User: The target is flagellar protein FliT from Planctomycetota, possibly a single domain of it.

Target sequence: MQNNTTEVLTDEDARQMTAYLEDLMSRQIQKLQQYDLDAAMRIAEESQSLSEKITQASILSRPGFEEQRDRIQGLYKELCLTIASQRHEVSDKLGQIRTGLRTLGTYAGK

Starting nanobody, numbered sequentially along the chain: QVQLQESGGGLVQAGGSLRLSCAASGNISSFKVMGWYRQAPGKEREFVAAIFSPGVTIYADSVKGRFTISRDNAKNTVYLQMNSLKPEDTAVYYCASEFGDYWGQGTQVTVSS

Computed backbone of the complex, before any changes:
């Protein structure tokens, strides 16, 4: 079986985490476009938790992660646009999703 | 071809503990992320915890500090240690892999007050 290497977060492991975050954000956008806000909020809990870990480990600032950073920033912009296009009574839930991922859209200064 | 089977559910009083296991019939060590999700009656399935292959873990806010996800690649098994259980934790708990591509059949956890 494969070795258990929990001591060091490699670039391969970091790419696994960013790929998973990209998938979660894509599914959040899909649920929002379907007006399934309950599903979007449940996915947001997972994506927010993962984005916190990614931010704390400075993964998106690593050399070689420019494409992942650009894609995630693009997904965040798309999420914000999707939220802004919603014209209904549940704007507070949409705001919570956007706020929980805000750091992903503001990777400036390195 | 991969099958996931949860076990370890049951009836427990509030404040108690349970340990859930998720055994794979295939090579679980090739999965990059494994997770636990739960579904209470009348609700949609919700995220509980996930573990990535290097050991990084994430948790839903409602279970942080009470639940611990772990994996044993040699046994092809993922665990969920649930402490300080509350009636709100009552649900069917599902093990899942790789963006939900594989799901177990679930194990019932019932927390009585």
């Amino acid at each position: 079986m494969q070795n258990n290497t929990t001591e060091v977060l490699t670039d391969e492991d970091a790419r696994q985490m960013t790929a998973y975050l990209e998938d979660l954000m894509s599914r959040q956008i899909q649920k929002l476009q379907q007006y399934d806000l309950d599903a979007a909020m449940r996915i947001a809990e997972e994506s927010q938790s993962l984005s916190e870990k990614i931010t704390q480990a400075s993964i998106l600032s690593r050399p070689g992660f420019e494409e992942q950073r650009d894609r995630i920033q693009g997904l965040y912009k798309e999420l914000c646009l999707t939220i802004a296009s919603q014209r209904h009574e549940v704007s507070d839930k949409l705001g919570q999703i956007r706020t929980g991922l805000r750091t992903l859209g503001t990777y400036a200064g390195k | 071809q991969v099958q996931l089977q949860e076990s370890g559910g049951g009836l427990v009083q509030a404040g108690g503990s349970l340990r859930l296991s998720c055994a794979a019939s295939g090579n679980i060590s090739s999965f990059k992320v494994m997770g636990w999700y739960r579904q209470a009656p009348g609700k949609e399935r919700e995220f509980v915890a996930a573990i990535f292959s290097p050991g990084v873990t994430i948790y839903a806010d409602s279970v942080k500090g009470r639940f611990t996800i772990s994996r044993d690649n040699a046994k092809n098994t993922v665990y969920l240690q649930m402490n300080s259980l509350k009636p709100e934790d009552t649900a069917v708990y599902y093990c899942a892999s790789e963006f939900g591509d594989y799901w177990g059949q679930g194990t019932q956890v019932t927390v009585s007050s």

Every structure and outcome discussed here comes from computed predictions, not from measurement.

The first step is Y59V in the binder's CDR2. The starting design has no reliable pose, so Y59 has no assignable partner. Is complex formation favoured or disfavoured?

Model: Disfavoured, by prediction. The pose remains uncertain with valine, so no contact explains the decline. The starting design stays the incumbent, the best so far.

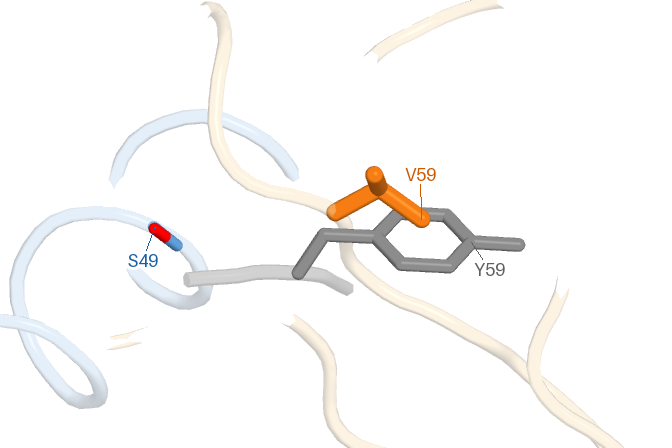
Y59V near target S49, with the old side chain in gray, the new one in orange and target residues in blue. Only one of the repeated predictions is pictured each time, with dashes for its possible hydrogen bonds; the text follows the consensus of the predictions, so the two can differ.

User: Next is F99G in CDR3, where the phenylalanine's contacts are equally uncertain. Before I put it on the order sheet, does it hurt binding?

Model: No, it is predicted to help, and F99G becomes the incumbent. A credible pose emerges, with the G99 backbone hydrogen-bonding to target Y20. Removing the ring probably lets the loop's main chain approach the helix.

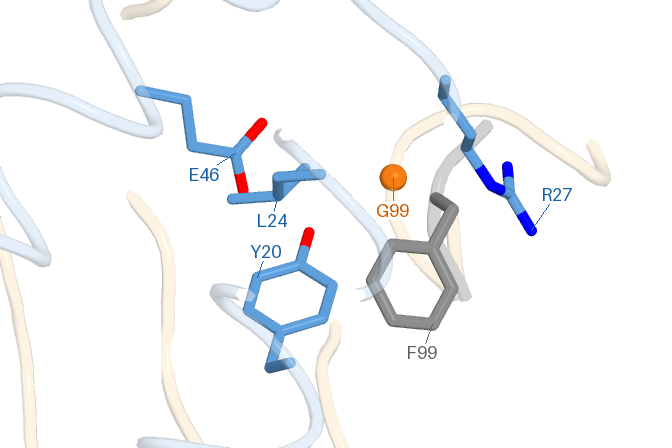
F99G, with the old binder laid onto the new pose, beside target Y20, L24, R27 and E46.

User: In that design, I58 of CDR2 rests against target S49, L50 and K53. Assume I58G were introduced. Would binding drop?

Model: Yes, it is predicted to drop sharply, and the pose becomes unreliable. Glycine has no side chain to cover L50 and the aliphatic stem of K53, and it also loosens the backbone, so an anchor is probably lost. I58 stays.

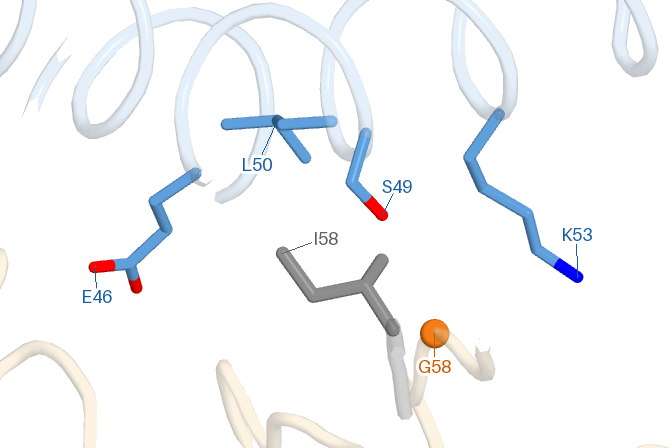
I58G with target E46, S49, L50 and K53.

User: Nearby, binder V56 packs against target M17. Rate V56Y as positive, negative or null for affinity.

Model: Negative, according to the prediction. The binder no longer settles into a clear pose. Tyrosine may be too large for the space that valine occupies beside the methionine, and the incumbent is unchanged.

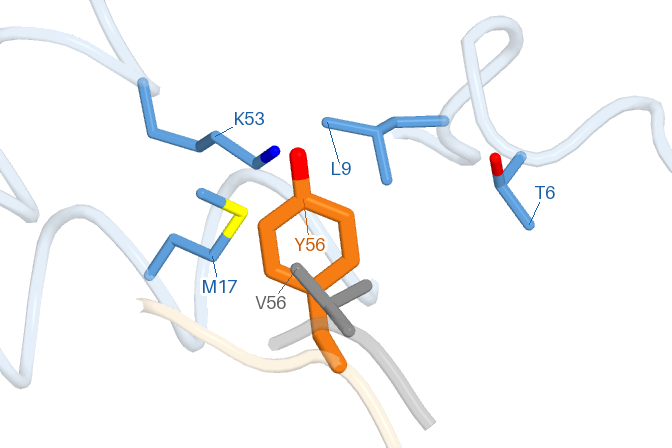
V56Y among target T6, L9, M17 and K53.

User: T57 in CDR2 makes a backbone hydrogen bond to target K53. Does T57I favour or disfavour the complex?

Model: It is computed to disfavour it, leaving no dependable pose. Isoleucine could offer the same backbone bond, so that contact doesn't explain the result. Perhaps threonine's small, polar side chain helps maintain the local shape. T57 is kept.

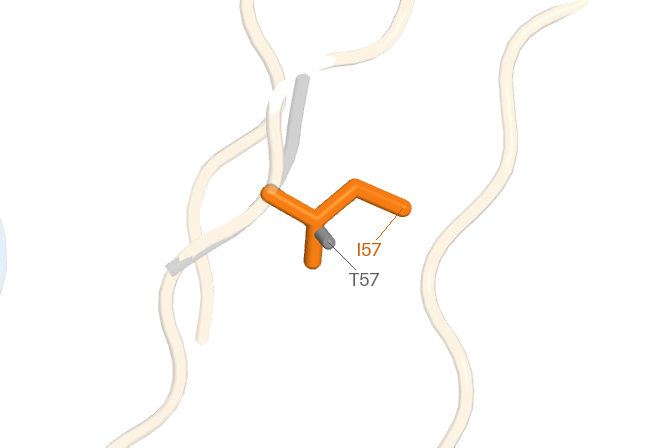
T57I, with no target residue close enough to be drawn.

User: Back to V56 and its contact with target M17. Would ordering V56S cost me any binding?

Model: No, it is predicted to be essentially neutral. S56 trades the M17 contact for side-chain and backbone hydrogen bonds to target D13. Meanwhile, binder S53 bonds to target Q16, and binder P54 settles against target E12 and Q16. These gains plausibly offset the lost packing, suggesting that a small residue fits here more easily than a bulky one. The incumbent keeps valine.

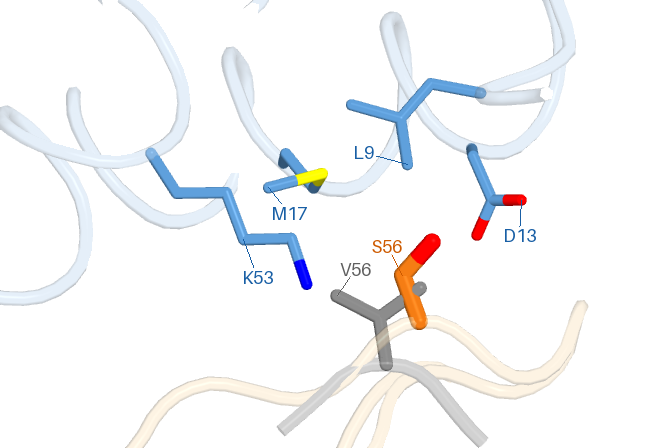
V56S with target L9, D13, M17 and K53.

User: P54 in CDR2 lies against target D13. Suppose P54F goes in. Is binding expected to fall?

Model: No, it is predicted to rise substantially, making P54F/F99G the incumbent. F54 spreads across target L9, D13, Q16 and M17, and the binder's framework K64 gains a salt bridge with target E52. The ring probably buries nonpolar surface that proline cannot reach, where the target's loop leads into a helix.

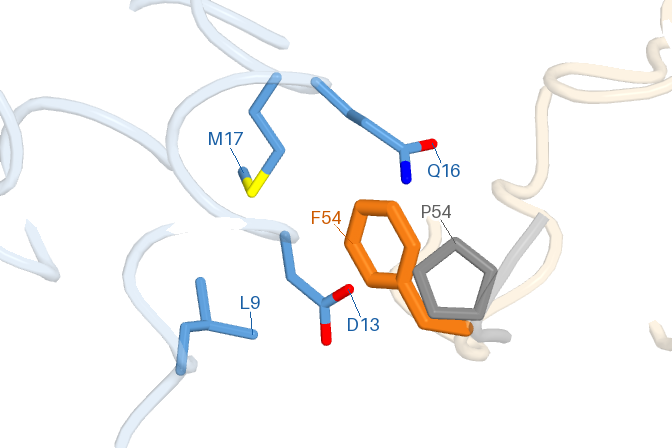
P54F against target L9, D13, Q16 and M17.

User: With F54 covering target L9, D13, Q16 and M17, how would you rate F54N for affinity?

Model: Strongly negative, in the prediction. N54 hydrogen-bonds to target D13 and Q16 and still packs against D13, but it loses L9 and M17. The salt bridge from binder K64 to target E52 also goes. Polar bonds that compete with water seem a poor exchange for hydrophobic burial, so F54 stays.

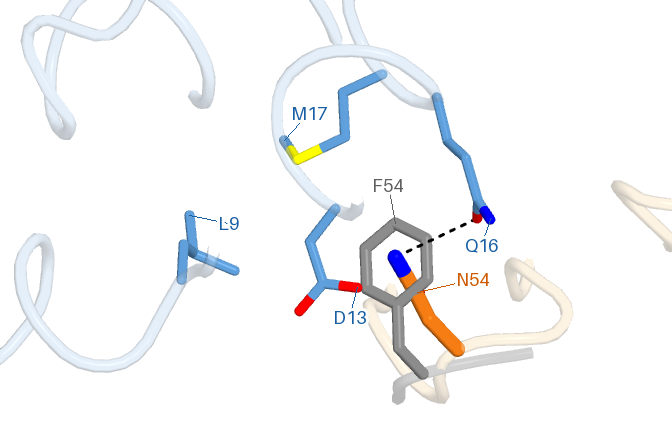
F54N with target L9, D13, Q16 and M17.

User: Binder S53 in CDR2 only grazes target Q16. Is complex formation favoured or disfavoured by S53R?

Model: Neither; the prediction is about the same. R53 finds no lasting partner, although binder A60 now touches target E45. The long, charged side chain probably stays out in solvent, and the incumbent stands.

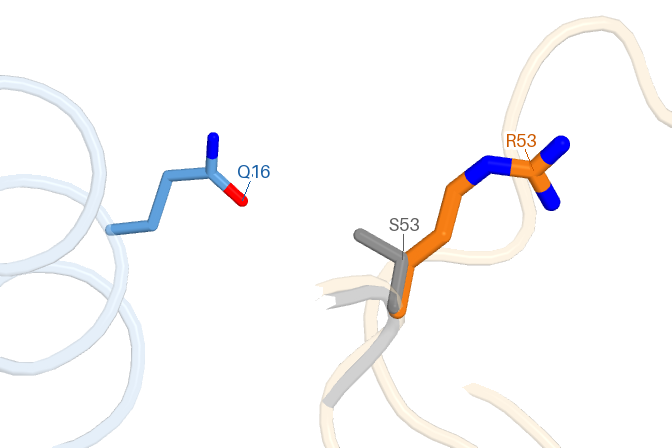
S53R near target Q16.

User: F54K would put a lysine where the ring meets target L9, D13, Q16 and M17. If I order it, does binding suffer?

Model: Yes, it is predicted to suffer. K54 merely brushes target E12, D13 and Q16, forming no salt bridge despite the nearby acids. Binder F52 and S53 pick up packing and a hydrogen bond, respectively, with target Q16, but these apparently cannot replace the ring's coverage. F54 is retained.

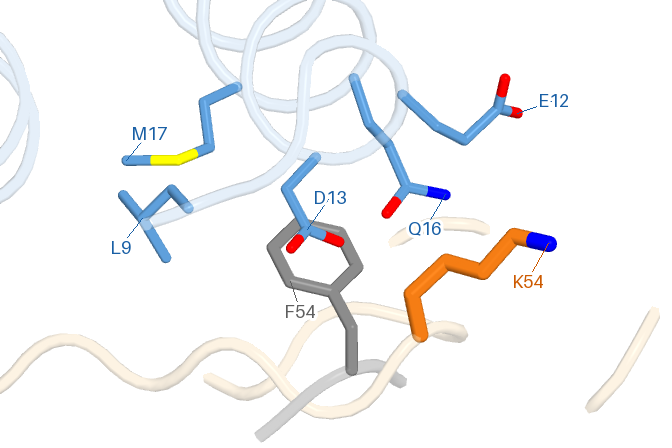
F54K with target L9, E12, D13, Q16 and M17.

User: In the incumbent, the backbone of G99 hydrogen-bonds to target Y20 and R27. Assume G99Y were introduced. Does predicted binding drop?

Model: Yes, it does. Y99 keeps the backbone bond to Y20, packs against target Y20, D23 and R27, and hydrogen-bonds to D23. However, the backbones of binder residues 98 and 99 both lose their bonds to R27, and binder R45 leaves target R42. As with the original phenylalanine, a ring here probably keeps CDR3 from seating closely. Glycine stays.

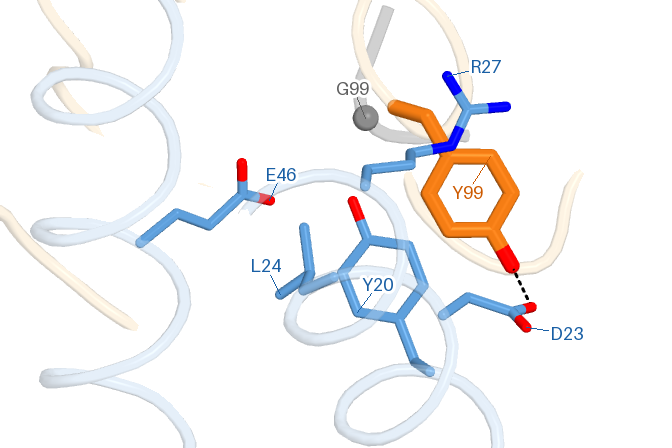
G99Y beside target Y20, D23, L24, R27 and E46.

User: Returning to binder S53 and its faint contact with target Q16, is S53I positive, negative or null for affinity?

Model: Null, most likely, going by the prediction. I53 also just skims Q16. With serine, arginine and isoleucine faring alike, this position appears to sit at the rim of the interface. The incumbent doesn't change.

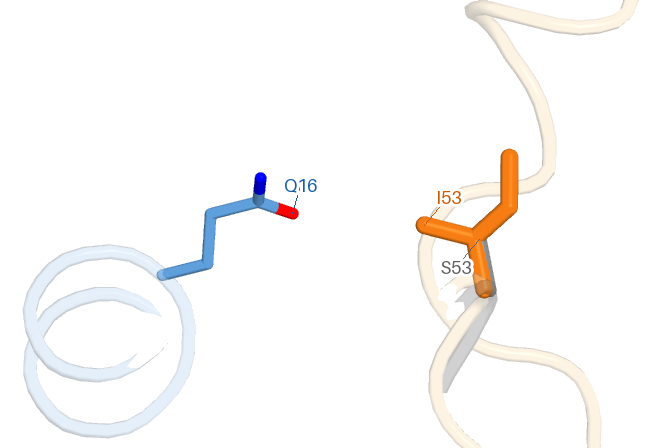
S53I near target Q16.

User: F54Y adds a hydroxyl to the ring lying on target L9, D13, Q16 and M17. Is the complex favoured or disfavoured?

Model: Heavily disfavoured, as modelled. Y54 still packs against L9, D13 and Q16 and hydrogen-bonds to the D13 backbone, but it loses M17. Accommodating the hydroxyl may shift the ring off the methionine, though the contacts don't fully explain so large a penalty. F54 remains.

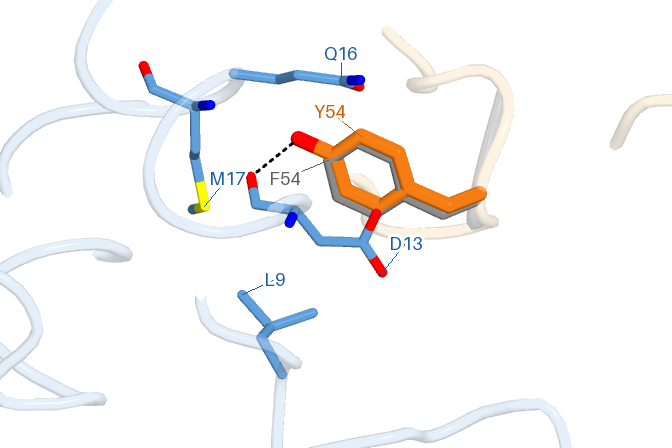
F54Y with target L9, D13, Q16 and M17.

User: E98 in CDR3 bonds through its backbone to target R27. Before E98D goes on the order sheet, does it hurt binding?

Model: No, the predicted effect is essentially neutral. D98 makes the same backbone bond, so shortening the side chain seems to matter little. The incumbent keeps E98.

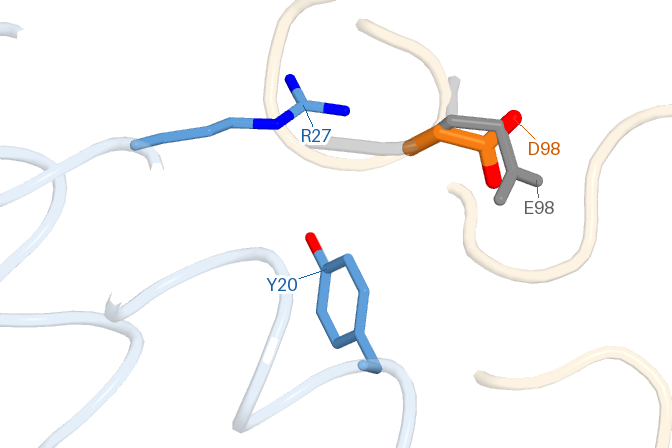
E98D near target Y20 and R27.

User: Assume instead E98H, which removes the negative charge from the residue whose backbone holds target R27. Would binding weaken?

Model: No, it is predicted to stay level. H98 preserves the backbone bond too. Although the partner is an arginine, the interaction appears to depend on the main chain and not on an acidic side chain. The incumbent holds.

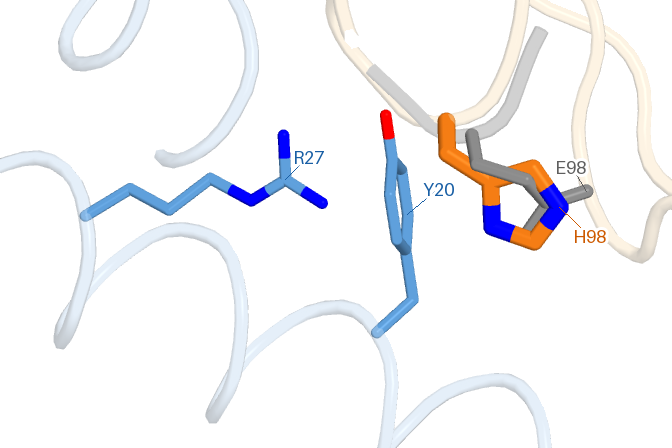
E98H near target Y20 and R27.

User: Rate F54H for affinity. It puts a smaller, polar ring where phenylalanine contacts target L9, D13, Q16 and M17.

Model: Negative, the prediction says. H54 packs against D13, Q16 and M17, and hydrogen-bonds to Q16 and the D13 backbone. It loses target L9, which binder V56 now touches. As with asparagine and tyrosine, new hydrogen bonds seem unable to make up for incomplete nonpolar coverage. F54 stays.

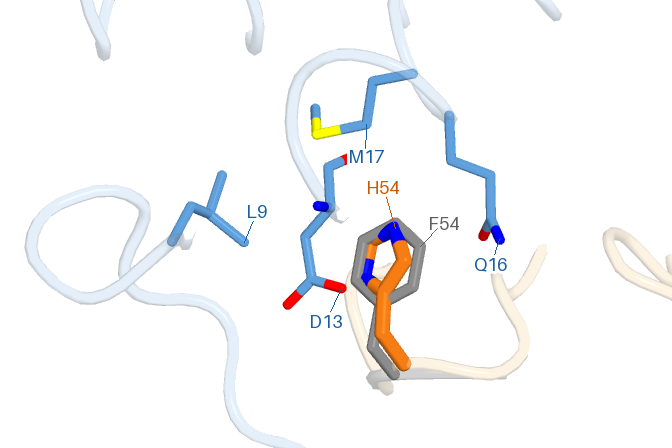
F54H with target L9, D13, Q16 and M17.

User: G100 in CDR3 makes only glancing contact with target R27. Does G100T favour or disfavour complex formation?

Model: It is predicted to disfavour it. T100 hydrogen-bonds to R27 and binder A60 gains contact with target E45, but the backbone bond from binder E98 to R27 disappears. The branched side chain may alter the loop's shape or draw the arginine away from the main chain. G100 is kept.

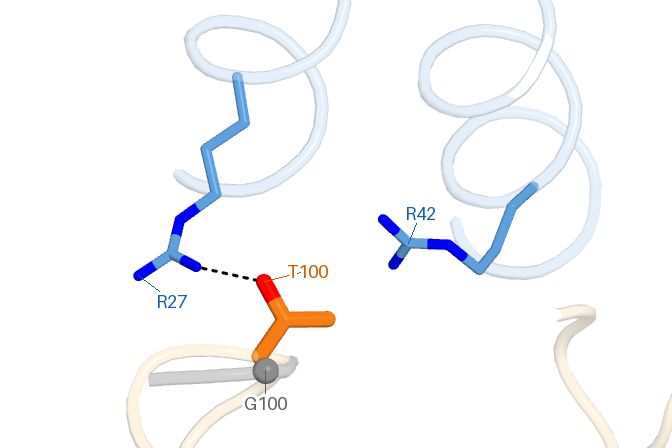
G100T with target R27 and R42.

User: Which design comes out best overall?

Model: P54F/F99G, which is predicted to bind far better than the starting nanobody and has a confidently modelled interface.

Its sequence is: QVQLQESGGGLVQAGGSLRLSCAASGNISSFKVMGWYRQAPGKEREFVAAIFSFGVTIYADSVKGRFTISRDNAKNTVYLQMNSLKPEDTAVYYCASEGGDYWGQGTQVTVSS

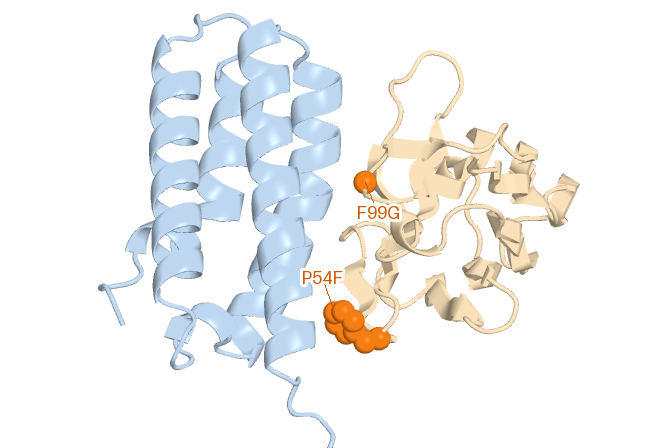
The whole final complex, with the target in pale blue, the binder in pale orange and the side chains at P54F/F99G as orange spheres.

User: What does this target want from a binder?

Model: The predictions favour nonpolar packing from CDR2 against a mostly helical surface. Binder position 54 does best as phenylalanine, covering target L9, D13, Q16 and M17, and position 58 needs a side chain such as isoleucine against target S49, L50 and K53. Position 56 suits a small residue, while T57 and Y59, whose backbones bond to target K53 and S49, are best retained.

In CDR3, they favour glycines at 99 and 100, with the backbones of residues 98 and 99 holding target R27 and that of 99 also reaching Y20. Binder positions 53 and 98 tolerate varied side chains, with no predicted gain.

Other modelled contacts are untested by mutation. Binder V33 and F52 pack against target Y20, and binder Y37, R45, F47 and W103 cover the stretch containing target R42, E45 and E46. Binder K64 and D101 form salt bridges with target E52 and R27. Binder E44 and E46 lie near like charges, target D38 and E45, at an unknown cost.

The predictions argue against polar or charged groups at binder position 54, even an added hydroxyl, against aromatic bulk at 56 or 99, and against stripping the side chain from 58. They also discourage pursuing a new hydrogen bond at the expense of hydrophobic coverage or the backbone bonds to target R27.